A tryptophan on a loop, with arginines close on either side, was the landmark of this site. It belonged to our target, a DUF488 family protein from a Dehalococcoidia bacterium, and facing it was an 89-residue minibinder.

The target sequence: MTEQSEVHIETGSVYHPPDEPFPRLLVMRRWPRGVAKGAVDQWERDLGPSDELRKAYLAGEVDWPAFASRYRAEMAERLSLVAWAAGMARTTGVTLLCGSHPESECHRSILADLIREYLTAEG

The starting binder: GEEEEFEDYSEEDLSELVLNAFRRFRRYFEEAFRRRPREALEFAKRQYKHFMKRMRKSGGVSKKIRKRAEKYFKRFIERLERELRREEQ

Computed backbone of the complex, before any changes:
């Protein structure tokens, strides 16, 4: 049996990042206050939701399913960047960091799914 | 409604984050290259293009600093390419 490439994707809060050996990728358009620059290895603003989408969600103008659908549409416009993140997941591994909201209501989980979907489609 | 609070980072702060990411990139990719050299080299080239694009868009990274980072990255890539060619003899 030939050895398969391993994909390593972790998600976590930027305020309480997981303890693992993978590059820490902040996937927010804006840098959250109180987070030291040393807490993040690389900042990818365009893998975060747009300011418009974030504000609409916080204002209650969109619910979570609508947020998730619109975030996926935004990432479809940035497929080459998602592909870049997938390359990281297959080589160095990656830890996706964003705010401290519940995992089920943070875009980092959606992005992890998108990365896995990209790798499966290539595969 | 309450808004989340964010840092108001200058272009110089953004440039510093890109340069720090560049410096950290090497360590992660040396381990990846040991295990899967072809895949790691191809991704290192994509990471190089990605970092150079970000540095050009950042107003706080001087031309001198960009050229120094470019030089170090090119040397790193060339070394990995030579090592890969030796392994494929």
């Amino acid at each position: 049996m030939t050895e398969q490439s391993e994909v390593h994707i972790e998600t976590g809060s930027v305020y309480h990042p997981p303890d693992e050996p993978f590059p820490r990728l902040l996937v927010m358009r804006r840098w959250p206050r109180g987070v030291a620059k040393g807490a993040v290895d690389q900042w990818e603003r365009d893998l975060g939701p747009s300011d418009e989408l974030r504000k609409a969600y916080l204002a209650g103008e969109v619910d979570w399913p609508a947020f998730a659908s619109r975030y996926r549409a935004e990432m479809a416009e940035r497929l080459s960047l998602v592909a870049w993140a997938a390359g990281m997941a297959r080589t160095t591994g990656v830890t996706l960091l964003c705010g401290s909201h519940p995992e089920s209501e943070c875009h980092r989980s959606i992005l992890a799914d998108l990365i896995r979907e990209y790798l499966t489609a290539e595969g | 409604g309450e808004e989340e609070e964010f840092e108001d980072y200058s272009e110089e702060d953004l440039s510093e984050l890109v340069l720090n990411a560049f410096r950290r990139f090497r360590r992660y990719f040396e381990e990846a290259f040991r295990r899967r050299p072809r895949e790691a080299l191809e991704f290192a080239k994509r990471q190089y293009k990605h970092f150079m694009k970000r540095m050009r868009k950042s107003g706080g990274v001087s031309k001198k600093i960009r050229k120094r980072a470019e030089k170090y990255f090119k040397r790193f890539i060339e070394r990995l390419e030579r090592e890969l060619r030796r392994e494929e003899q």

Every structure and outcome here was predicted by computer, and none was tested in the laboratory.

That tryptophan was the target's Trp31. The binder's opening loop ran alongside it, while two binder helices covered the target's stretch from Asp41 to Glu44 and its helix bearing Trp84 and Thr91. Each step began from the best design so far, which I'll call the template.

## Step 1: Tyr28Ile and Phe43Tyr

After Tyr28Ile and Phe43Tyr, the interface was predicted to be far less stable. The binder's Tyr28 had rested against the target's Phe22, Pro23 and Thr92 and hydrogen-bonded to its Asp41, while Phe43 had covered the target's Trp84, Gly87, Met88 and Thr91. The variant could not be placed reliably, so we had no new contacts to read and could blame neither substitution alone.

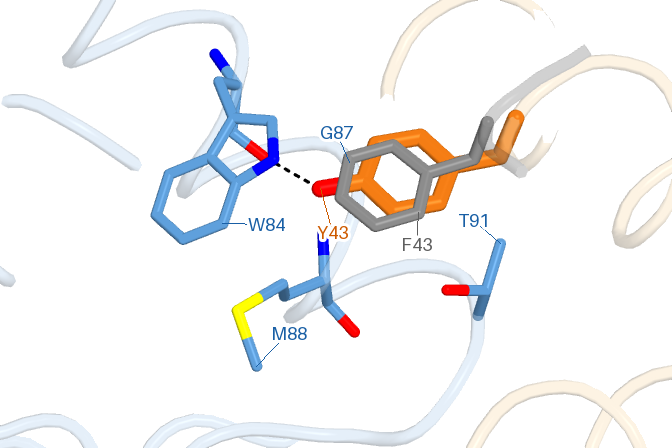
Phe43Tyr, with the old side chain gray, the new one orange, and target Trp84, Gly87, Met88 and Thr91 blue. In every panel, a dashed line is a polar contact in that particular model; only those that persist from model to model count as bonds in the text.

## Step 2: Ala21Ser and Phe51Met

Next came Ala21Ser with Phe51Met, and the result was modelled as a tighter binder than the template. Ala21 had touched the target's Gln42, whereas serine hydrogen-bonded to the backbone of target Asp41. Methionine kept the contact that Phe51 had made with Gln42. The added hydrogen bond was a tempting explanation, but the substitutions came together, and both were carried forward.

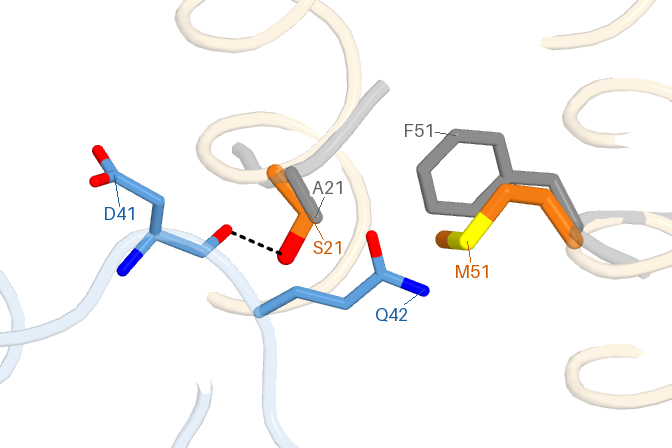
Ala21Ser and Phe51Met beside target Asp41 and Gln42.

## Step 3: Glu5Asp and Ala32Ser

With Glu5Asp and Ala32Ser, binding was expected to suffer. Asp5 kept the backbone hydrogen bond to target Arg33 and also leaned on that residue. Ala32 had only grazed the target's Thr91 and Thr92, and serine bonded to the Thr91 backbone. The binder's Glu7 even gained a salt bridge to Arg33. These contacts did not explain the decline, and the template stood.

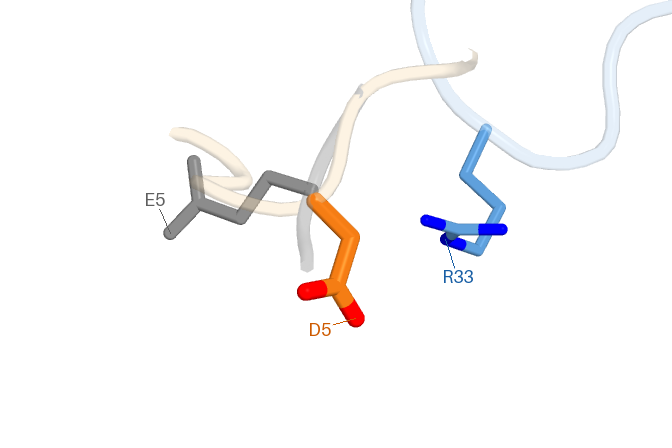
Glu5Asp beside target Arg33.

## Step 4: Tyr28Asp

The predicted consequence of Tyr28Asp was weakened binding. Aspartate reached only the target's Thr92, giving up its Phe22, Pro23 and Asp41, and the binder's neighbouring Phe25 lost contacts too. Removing the ring probably cost packing, and a negative charge may have been unwelcome near Asp41. Tyrosine stayed.

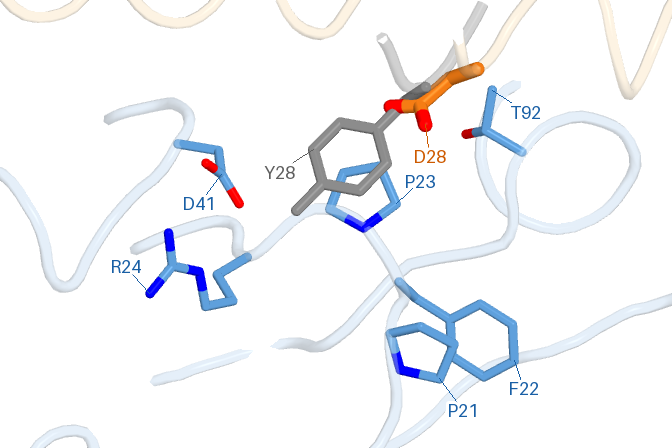
Tyr28Asp among target Phe22, Pro23, Asp41 and Thr92.

## Step 5: Phe6Pro and Glu7Arg

Judged against the template, Phe6Pro with Glu7Arg diminished computed binding. Phe6 had lain against the target's Arg30, Trp31 and Arg54; proline retained only Arg30. Arg7 found no lasting partner, and the backbone hydrogen bonds from binder positions 7 and 5 to target Trp31 and Arg33 disappeared. Proline restricts the backbone, and arginine brought positive charge to an arginine-rich patch, so either could have dislodged the loop.

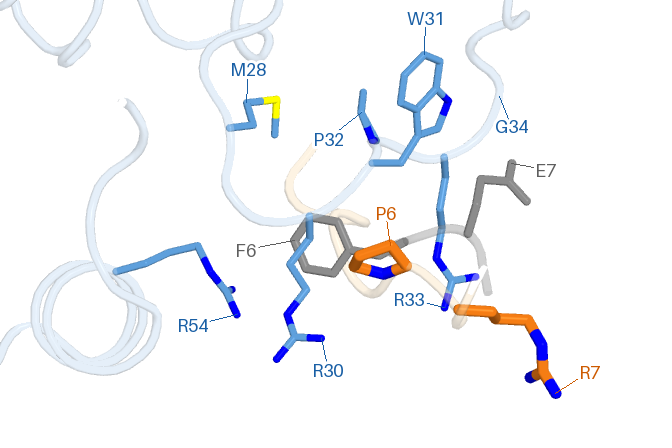
Phe6Pro and Glu7Arg with target Arg30, Trp31, Arg33 and Arg54.

## Step 6: Tyr9Leu

Built from the template, the Tyr9Leu variant was predicted to be the stronger binder. Leucine gave up tyrosine's hydrogen bond to target Trp31 and its contact with target Lys37, but still nestled against the target's Trp31 and Trp43. Meanwhile, the binder's Glu2 and Asp8 gained salt bridges to target Arg30. Perhaps the smaller hydrophobic side chain let the acidic loop settle more favorably. Leu9 joined the template.

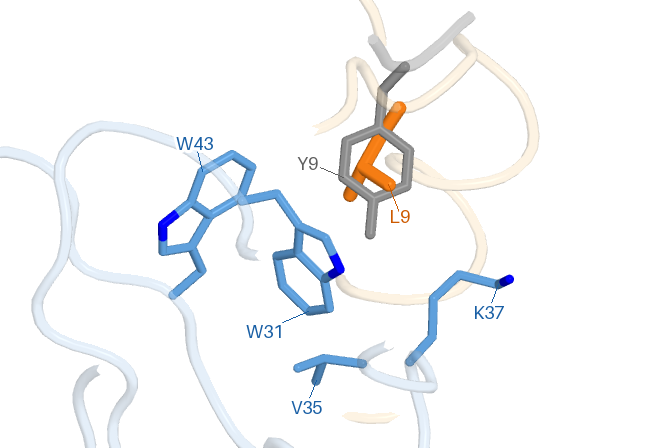
Tyr9Leu among target Trp31, Val35, Lys37 and Trp43.

## Step 7: Ala32Phe

The modelled interface after Ala32Phe was less stable. The ring made fuller contact with target Thr91 than alanine had, but the binder's Phe25 came away from the target's Pro23 and Asp41. Extra bulk may have nudged the first helix out of position, so alanine remained.

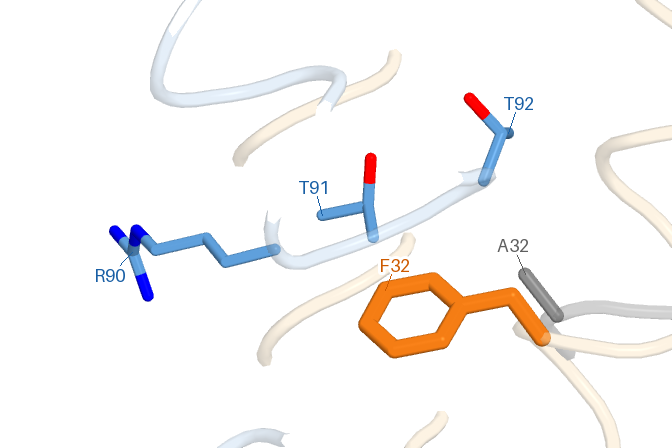
Ala32Phe beside target Arg90, Thr91 and Thr92.

## Step 8: Phe6Ala and Leu14Phe

Here the substitutions were Phe6Ala and Leu14Phe, and the prediction was a looser binder. Ala6 touched only target Arg30, losing the target's Trp31 and Arg54, and the binder's Glu2 lost its salt bridges. Phe14 met target Trp43, as leucine had. I would suspect the missing ring at position 6, although this pair could not establish that.

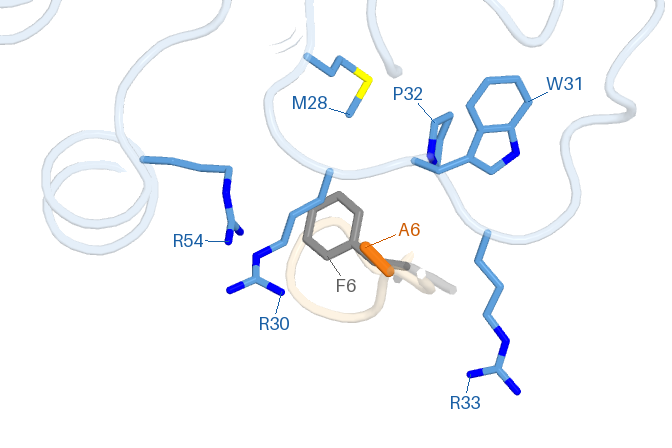
Phe6Ala with target Met28, Arg30, Trp31 and Arg54.

## Step 9: Tyr28Phe and Ala32Lys

Making Tyr28Phe and Ala32Lys was expected to compromise binding. Phe28 still sat against the target's Phe22, Pro23 and Thr92 but, lacking a hydroxyl, lost the hydrogen bond to its Asp41. Lys32 reached target Thr91 and bonded to its backbone, while the binder's Arg24 left target Gly38. The missing hydroxyl, the longer side chain at 32, or both could have been responsible.

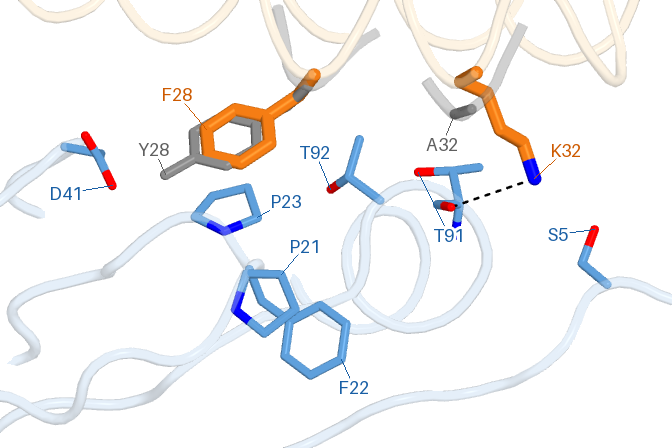
Tyr28Phe and Ala32Lys with target Phe22, Pro23, Asp41, Thr91 and Thr92.

## Step 10: Glu4Asp

The computed consequence of Glu4Asp was essentially preserved binding. Both residues hydrogen-bonded to target Arg33 through their own backbone, which probably made side-chain length unimportant. With no clear gain, the template kept glutamate.

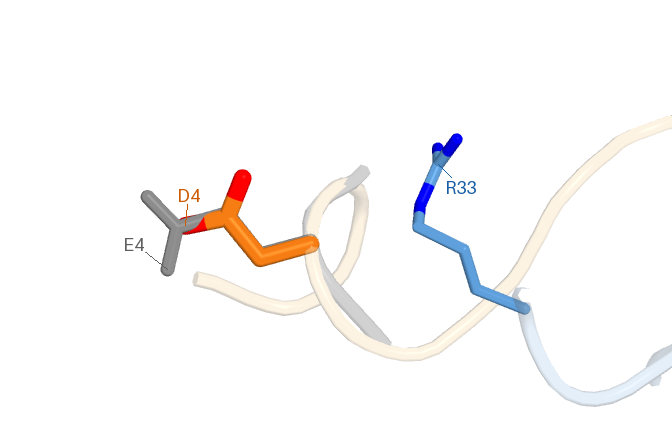
Glu4Asp beside target Arg33.

## Step 11: Glu7Thr

Compared with the template, Glu7Thr brought little change in predicted binding. Threonine kept the backbone pairing with target Trp31 and the packing against the target's Trp31 and Arg33. The hydrogen bond to target Gly34 went, as did binder Asp8's salt bridge, apparently at little cost. The substitution was not adopted.

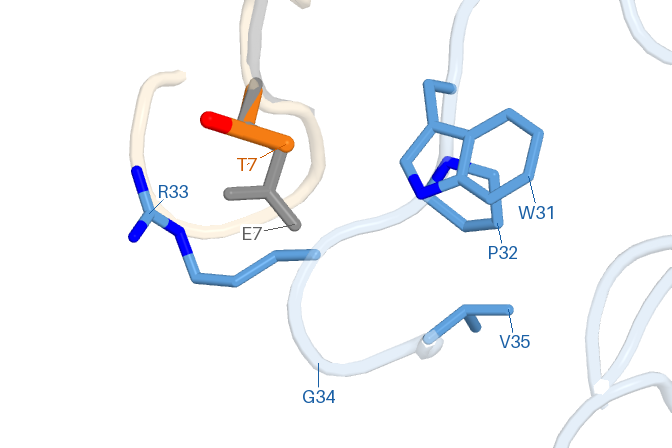
Glu7Thr alongside target Trp31, Arg33 and Gly34.

## Step 12: Arg24Val

The Arg24Val variant of the template was modelled as the weaker binder. The binder's arginine had sat near a like charge, the target's own Arg24, yet had formed a salt bridge with target Asp41 and a hydrogen bond to the backbone of target Gly38. Valine merely touched Asp41, and the binder's Phe25 and Tyr28 both lost hold of that residue. This network seemed to be worth more than relief from the repulsion.

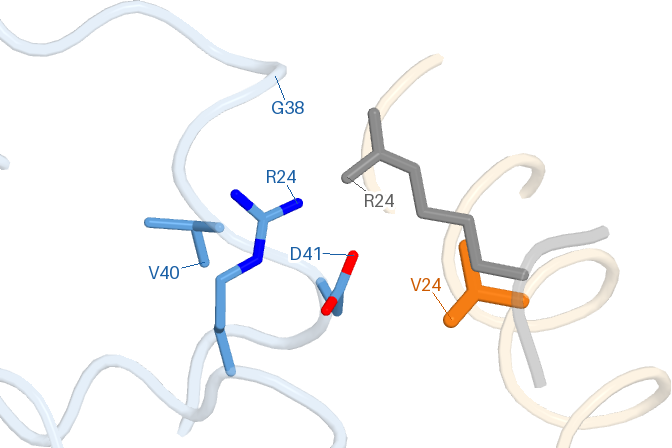
Binder Arg24Val with target Arg24, Gly38, Val40 and Asp41.

## Step 13: Ser58His

After Ser58His, the interface was predicted to be more stable. Serine, on the second helix, had made no consistent contact, whereas histidine reached target Arg45. The binder's Met51 also regained contact with target Gln42. The larger side chain plausibly extended the interface at its edge, and His58 entered the template.

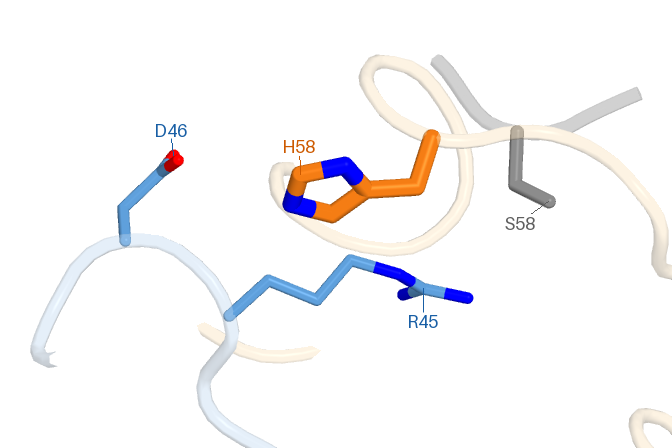
Ser58His beside target Arg45 and Asp46.

## Step 14: Glu39Gln

When Glu39Gln was evaluated, the modelled binder was about as tight as the template. Glutamate had only brushed target Thr91; glutamine hydrogen-bonded to the target's Ser5 and the backbone of its Arg90. Such bonds compete with water, which may be why they brought no clear benefit. Glu39 stayed.

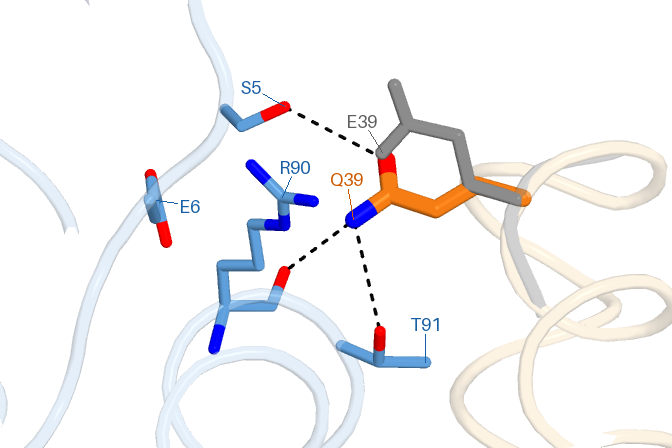
Glu39Gln among target Ser5, Glu6, Arg90 and Thr91.

## Step 15: Gln47Val and His50Glu

With Gln47Val and His50Glu, binding was expected to be severely compromised. Gln47 had hydrogen-bonded to the target's Gln42 and Trp84, but valine could only lean on Trp84. His50 had bonded to target Glu44 and rested on Trp84; glutamate left both for target Leu81. Lost hydrogen bonds and repulsion from Glu44 were likely contributors, though their shares could not be separated.

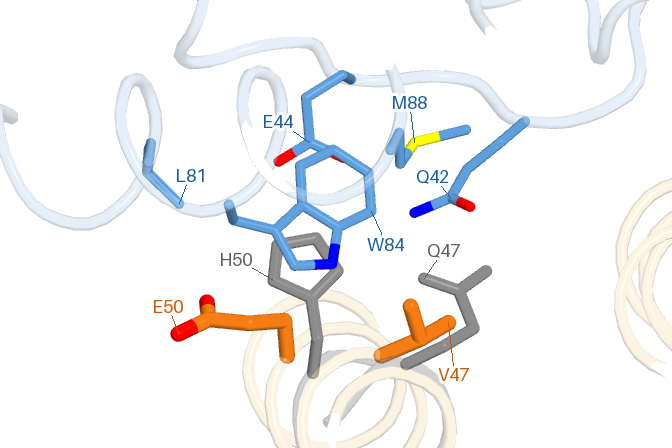
Gln47Val and His50Glu with target Gln42, Glu44, Leu81 and Trp84.

## Step 16: Glu7Thr and Arg36Asn

The predicted result of Glu7Thr with Arg36Asn was roughly unchanged binding. Thr7 again kept the backbone pairing with target Trp31. Arg36 had scarcely reached target Glu6, and asparagine instead bonded to target Ser5. The binder's Glu39 gained a salt bridge to target Arg90, while its Ala32 slipped off target Thr91. Neither substitution was retained.

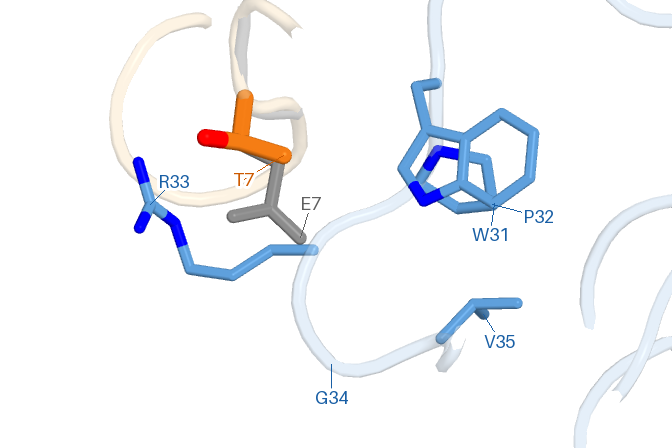
Glu7Thr beside the target loop from Trp31 to Val35.

## What the site asked for

The best design was the template from step 13, carrying Tyr9Leu, Ala21Ser, Phe51Met and Ser58His. It was predicted to bind far better than the starting binder, with a confidently modelled interface.

Its sequence: GEEEEFEDLSEEDLSELVLNSFRRFRRYFEEAFRRRPREALEFAKRQYKHMMKRMRKHGGVSKKIRKRAEKYFKRFIERLERELRREEQ

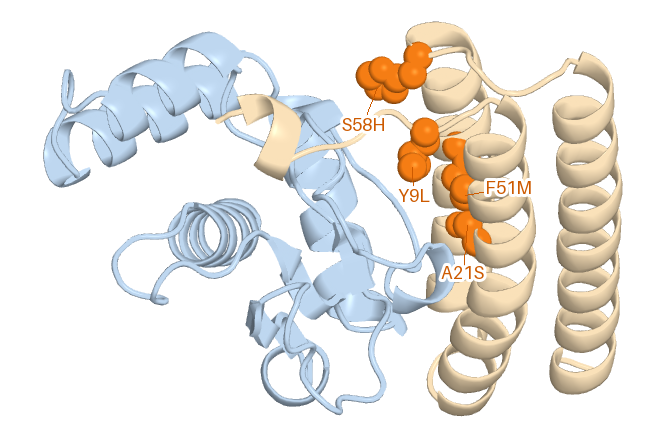
The whole final complex, with the target pale blue, the binder pale orange, and side chains that differ from the start as orange spheres.

So what should you take away? Along the target's Trp31 loop, the predictions favored an acidic binder loop with backbone pairing at positions 5 and 7, an aromatic ring at 6, and leucine over tyrosine at 9. Position 4 tolerated aspartate, and position 7 threonine.

Around target Asp41, they favored a positive Arg24, a small polar Ser21, and the rings of Phe25 and Tyr28 on the binder's first helix, with alanine farther along at 32. On its second helix, the favored design placed hydrophobic Phe43 against target Trp84 and Met88, hydrogen-bonding Gln47 and His50 against target Gln42, Trp84 and Glu44, Met51 against Gln42, and His58 against target Arg45.

The predictions argued against aspartate at binder position 28, valine at 24 and a bulky ring at 32. On the less specific evidence of paired substitutions, they also discouraged removing the ring at 6, putting positive charge at 7, and giving up the hydrogen bonds at 47 and 50 while placing an acid opposite the target's Glu44.